# Fitting a minibinder to the helical face of a putative structural protein

A surface that mixes charged and greasy side chains poses a chemical problem. A binder must cover the nonpolar parts while finding partners for any polar groups it takes out of water. The target here, a putative structural protein from metagenomes (possibly one domain of it), presented such a surface along its helices.

Target sequence: MRKVNIGEEHCTMVMCKDEPGAGGACHEYLVRASNDTVVFANVSFQNGAIKENGVNGCQNEDLIAIVINRLQGFQSGDFNCRENAIAITKLEEAMLWLNKRTNDRISRGVEGMSVV

Starting binder, 66 residues: DIEFIRMEIRSIQHLIRLAQAMLRQAEDDGDDSEGARREKRQLREFIARMRRKLRQAQRELRRAQQ

The binder began with two helices against the target. Its L18, M22 and F46 covered target L96 and W97, while salt bridges reached target R82, E92 and K100. Substitutions always refer to the binder, and each design was made from and compared with the best so far, called the working design. Every structure and binding outcome here is a prediction from a modeled interface, not a measurement.

## Design 1: D31Y

The predicted effect of D31Y was negative. Binder D31, in the loop between the helices, had only grazed target S107, and tyrosine found no lasting partner. A large ring was apparently of little use at this edge, although the contacts do not explain the decline.

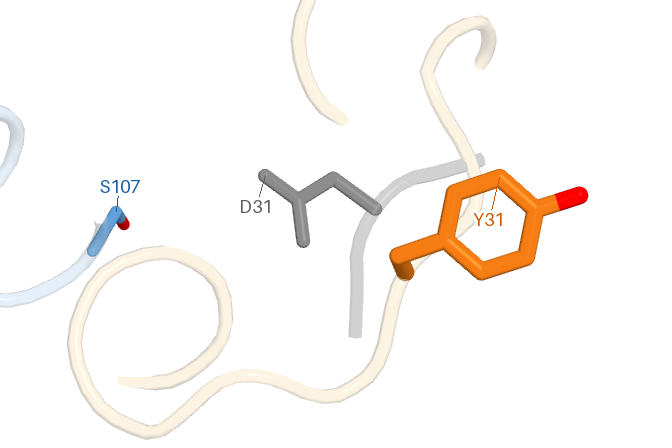
Binder substitution D31Y beside target S107, with the old side chain gray, the new one orange and target residues blue. Throughout, dashed lines are the polar contacts of just the one model drawn; only those that persist from model to model count as bonds in the text.

## Design 2: L15H/K53R/E60G

L15H/K53R/E60G was predicted to diminish binding greatly, and the model could not place the binder reliably. Previously, L15 in helix 1 had rested against target E93, while K53 and E60 in helix 2 formed salt bridges with target E92 and R82. Histidine is more polar than leucine, and glycine both removes the charge and loosens a helix. Either might have contributed, but no substitution could be singled out.

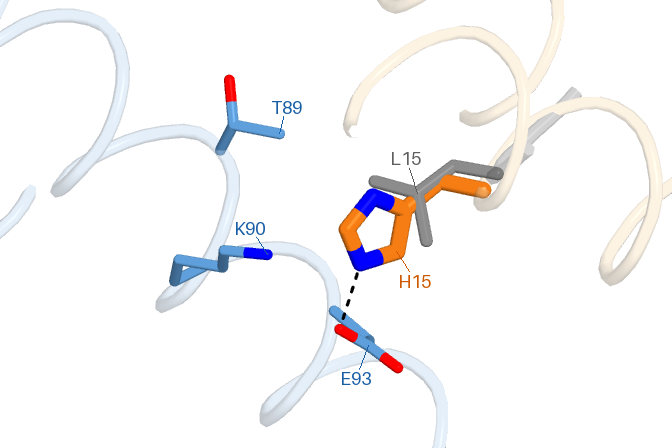
Binder substitution L15H with target T89, K90 and E93.

## Design 3: A26V/E39Q/K53R

With A26V/E39Q/K53R, the binder was less likely to bind, by the model. Position 26 in helix 1 stayed clear of the target. In helix 2, Q39 gave up the salt bridge to target K100 but still touched that residue and hydrogen-bonded to target N103. R53 kept the bridge to target E92 and added hydrogen bonds to target T89 and the A85 backbone. Binder M22, however, lost contact with target W97. New hydrogen bonds alone did not ensure a better design.

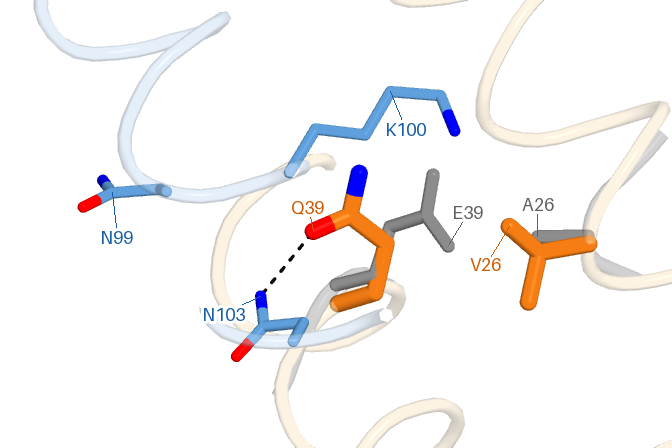
Binder substitutions E39Q and A26V with target N99, K100 and N103.

## Design 4: K53Y

On its own, K53Y had a negative predicted effect. Tyrosine lay against target I88 and E92 and hydrogen-bonded to target Q72 and E92, but the salt bridge was gone, and binder M22 again left target W97. A rigid, neutral ring may have suited this spot less well than a flexible cation.

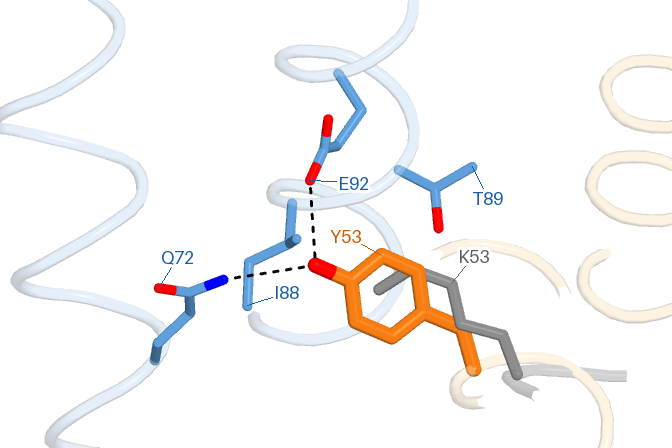
Binder substitution K53Y with target Q72, I88, T89 and E92.

## Design 5: M22F/G35N/E39Q

M22F/G35N/E39Q was predicted to boost binding and became the working design. In helix 1, F22 retained methionine's contacts with target W97 and K100 and also reached L96. In helix 2, N35 hydrogen-bonded to target N103 and leaned on I106, both of which glycine had merely brushed. Q39 stayed against target N103, shedding the salt bridge to K100 but also a like-charge approach to target D104.

Elsewhere, binder H14 gained a hydrogen bond to target E93, and L18 spread onto target E93 and L96, while binder S33 and E34 lost their contacts. Fuller coverage of the nonpolar patch plausibly helped, but the credit belonged to the set, particularly since E39Q had also appeared in design 3.

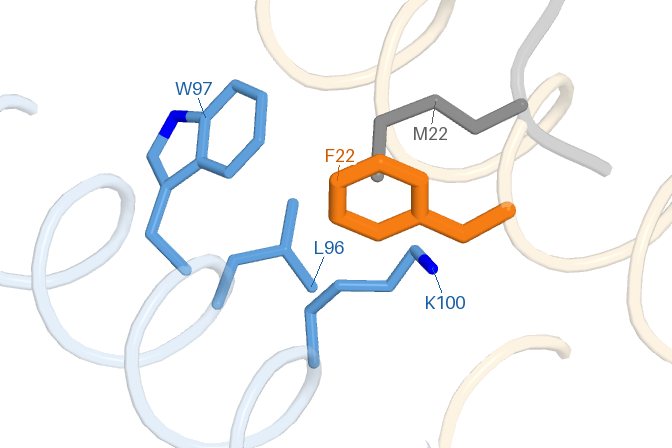
Binder substitution M22F with target L96, W97 and K100.

## Design 6: L18N/A19H/R49Y

The model rated L18N/A19H/R49Y far less likely to bind and settled on no dependable arrangement. L18 had covered target E93, L96 and W97, its neighbor A19 had just reached target L96, and R49 in helix 2 had paired with target E92. Polar groups over the greasy patch, crowding at position 19 and the lost charge were all possible causes.

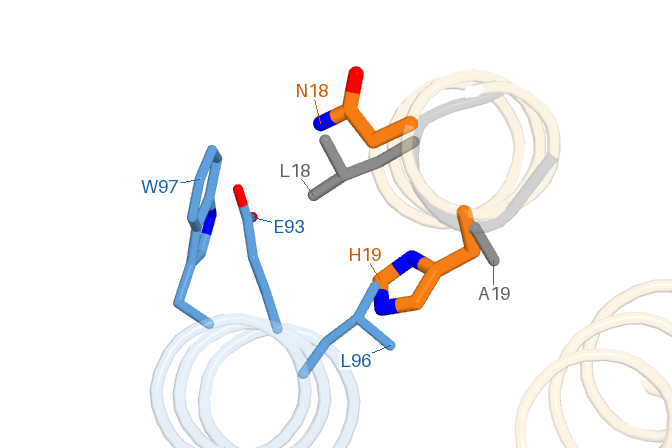
Binder substitutions A19H and L18N, laid onto the earlier design's pose, with target E93, L96 and W97.

## Design 7: E8F/L18H/Q39F

For E8F/L18H/Q39F, the predicted effect was strongly negative. F8 in helix 1 touched target A85 and I86 but could not preserve the salt bridge to R82. H18 kept only target W97 among leucine's partners, and F39 lay against target K100 and N103. The links from binder H14 to target E93 and from binder R49 to target E92 also broke. The added rings evidently did not compensate for the lost polar pairs and reduced coverage.

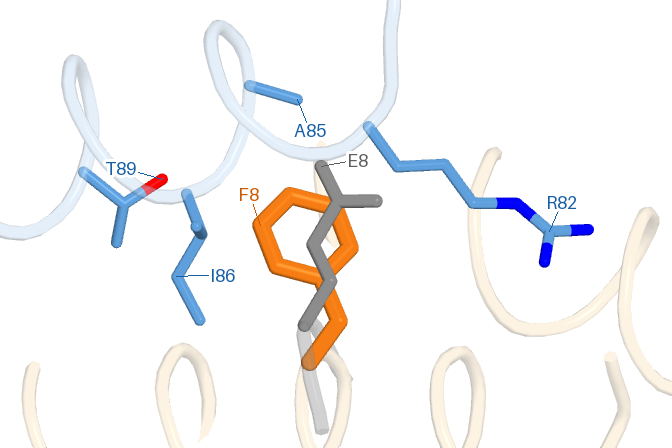
Binder substitution E8F with target R82, A85, I86 and T89.

## Design 8: S11A

S11A left predicted binding essentially unchanged and was not retained. Serine in helix 1 had hydrogen-bonded to target K90, whereas alanine only skimmed target T89 and K90. That bond was probably worth little, as is common when water can take its place.

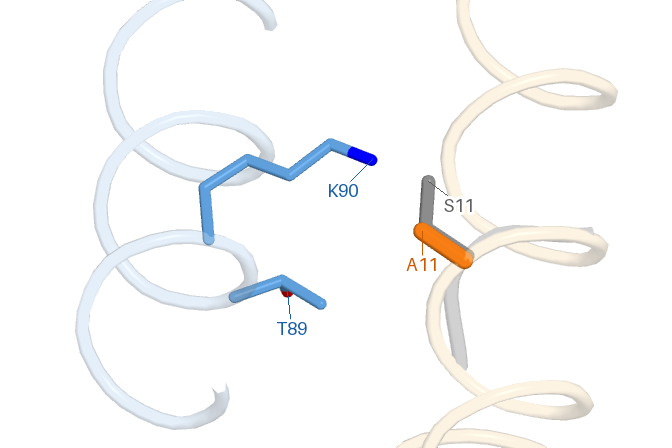
Binder substitution S11A with target T89 and K90.

## Design 9: F46L

F46L made the binder more likely to bind, by the model, and was carried forward. Phenylalanine in helix 2 had pressed against target E92 and L96, which leucine scarcely reached. Binder K53 also lost its salt bridge to target E92 and now hydrogen-bonded to target T89. These contacts do not explain the gain, though the smaller side chain may have let the helices settle more comfortably.

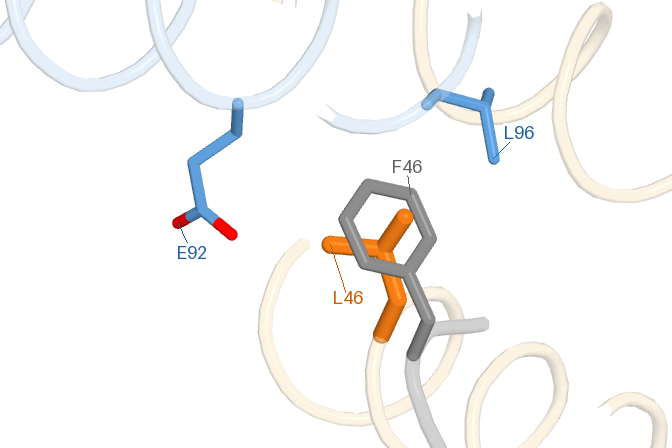
Binder substitution F46L with target E92 and L96.

## Design 10: Q25E/E27L/D29S

The predicted effect of Q25E/E27L/D29S was neutral, so the working design stood. Near the end of helix 1, E25 turned a hydrogen bond with target K100 into a salt bridge, while positions 27 and 29 remained off the target. The ion pair brought no evident benefit, perhaps because charged groups must give up water to meet.

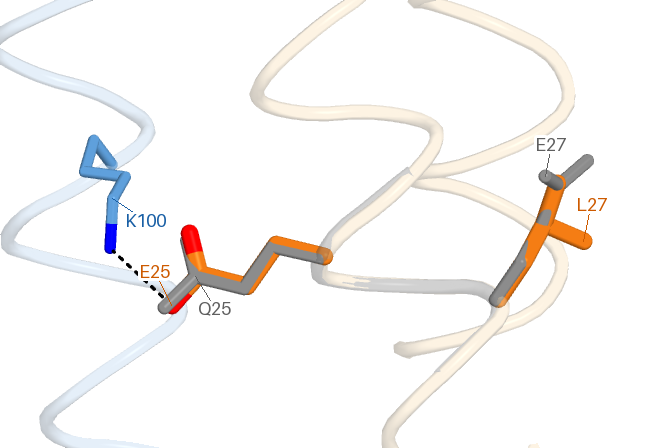
Binder substitutions Q25E and E27L with target K100.

## Design 11: I12Y/Q25E/K53R

The model predicted that I12Y/Q25E/K53R would diminish binding. Y12 in helix 1 sat against target T89, which isoleucine had hardly touched. E25 again paired with target K100, and R53 exchanged the hydrogen bond to target T89 for a bridge to E92. Meanwhile, binder I5, N35 and Q39 lost their packing against target R82, I106 and N103, respectively. Losses at both ends suggested that the binder had shifted, possibly around the bulky tyrosine.

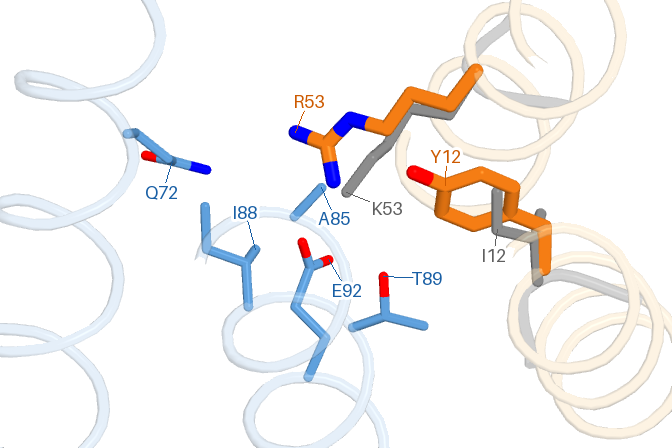
Binder substitutions K53R and I12Y with target Q72, A85, I88, T89 and E92.

## Design 12: M7E/Q42N/K53R

M7E/Q42N/K53R was about as likely to bind as the working design, by the model, and was set aside. E7 in helix 1 made a new contact with target I86, while position 42 in helix 2 had no stable partner before or after. R53 hydrogen-bonded to target T89 and the A85 backbone. Arginine thus seemed tolerable here, although no design containing it improved.

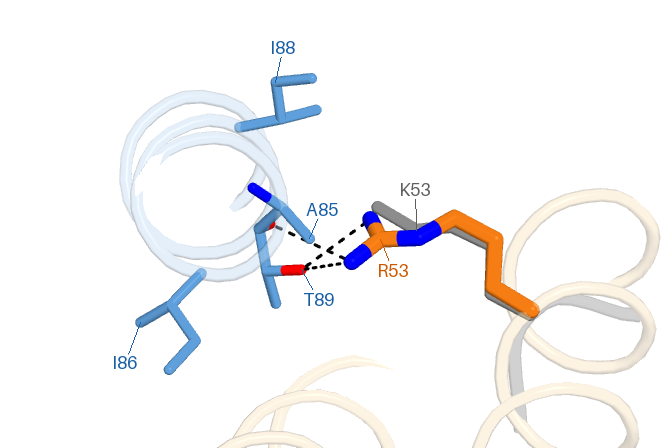
Binder substitution K53R with target A85, I86, I88 and T89.

## Design 13: K53E

K53E alone was predicted to diminish binding sharply. Glutamate lost the hydrogen bond to target T89 and found no replacement. Farther away, binder N35 left target N103 and I106, and binder L18 left target E93. Repulsion from nearby target E92 was a likely cause, consistent with the milder penalty for neutral tyrosine and the tolerance of arginine.

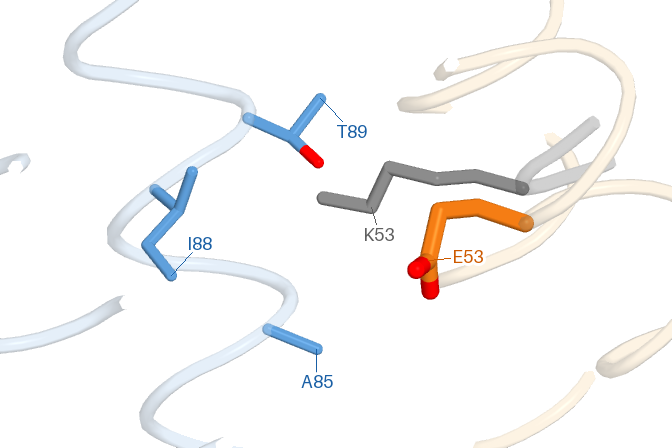
Binder substitution K53E with target A85, I88 and T89.

## Design 14: I12L/N35H/Q39E

I12L/N35H/Q39E had a negative predicted effect. L12, like isoleucine, only brushed target T89. H35 preserved the contacts with target N103 and I106, and E39 added a hydrogen bond to N103, but binder K53 lost its bond to target T89. Restoring a negative charge near target D104 may have hurt, although the substitutions were not tested separately.

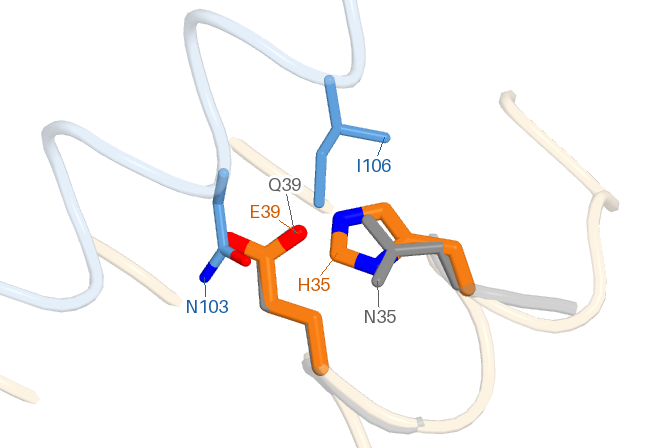
Binder substitutions N35H and Q39E with target N103 and I106.

## Design 15: S11A

Repeated in the binder that now carried L46, S11A again made no appreciable difference to predicted binding. The hydrogen bond to target K90 gave way to glancing contact with target T89 and K90, reinforcing the inference that it was dispensable. Serine was kept.

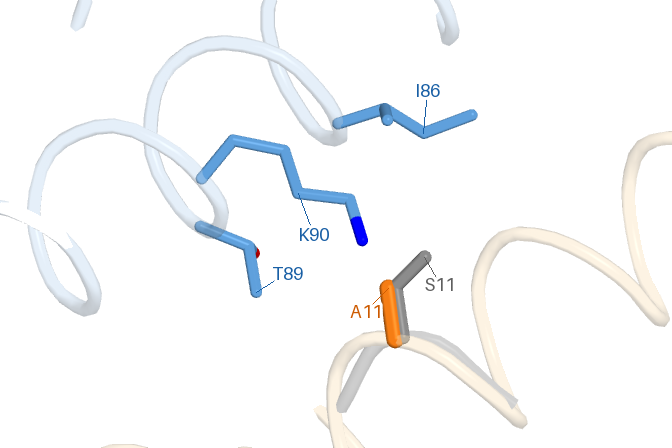
Binder substitution S11A with target I86, T89 and K90.

## Design 16: L18I/F22D/R49D

By the model, L18I/F22D/R49D was much less likely to bind, and no trustworthy complex emerged. L18 and F22 had together covered target L96 and W97, and R49 had paired with target E92. The substitutions altered leucine's shape, put a charge over the nonpolar patch and set an acid opposite an acid. Their individual costs could not be separated.

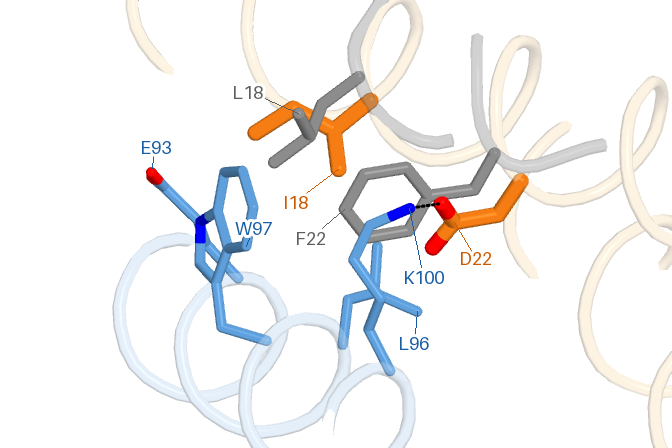
Binder substitutions L18I and F22D with target E93, L96, W97 and K100.

## What the predictions favor at this site

The best binder overall was design 9, carrying M22F/G35N/E39Q/F46L. It was far more likely to bind than the starting design, by the model, and its interface was predicted with confidence.

Final binder sequence: DIEFIRMEIRSIQHLIRLAQAFLRQAEDDGDDSENARRQKRQLRELIARMRRKLRQAQRELRRAQQ

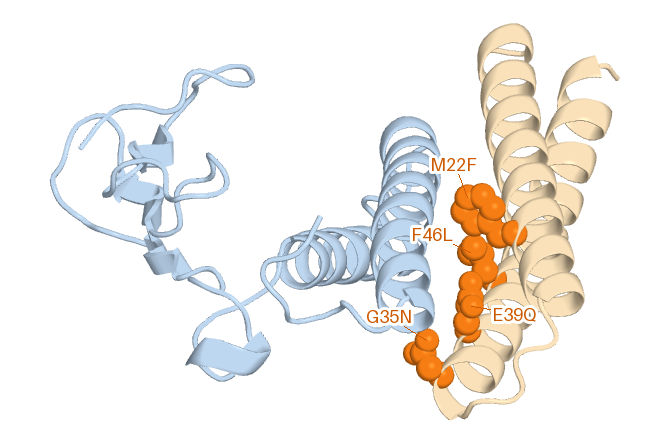
The final complex, with the target pale blue, the binder pale orange and side chains that differ from the start shown as orange spheres.

The predictions favored nonpolar cover for target L96 and W97, supplied by binder L18 and F22, with L15 alongside on target T89, E92 and E93. At binder position 46, leucine was preferred to phenylalanine despite touching less.

Around this patch, the best model used complementary polar groups. Acidic E8 and E60 faced target R82, basic R49 faced target E92, and H14 bonded to target E93. The neutral amides N35 and Q39 met target N103. Position 53, near target T89 and E92, favored a long, positive side chain, whereas the serine hydroxyl at position 11 appeared optional.

The predictions most clearly discouraged an acid at binder position 53 and, less strongly, tyrosine at 31 or 53. Combined substitutions also cautioned against polar residues at 15, 18 or 22 and against removing the charges at 8, 49 or 60. Extra hydrogen bonds and salt bridges did not by themselves improve predicted binding.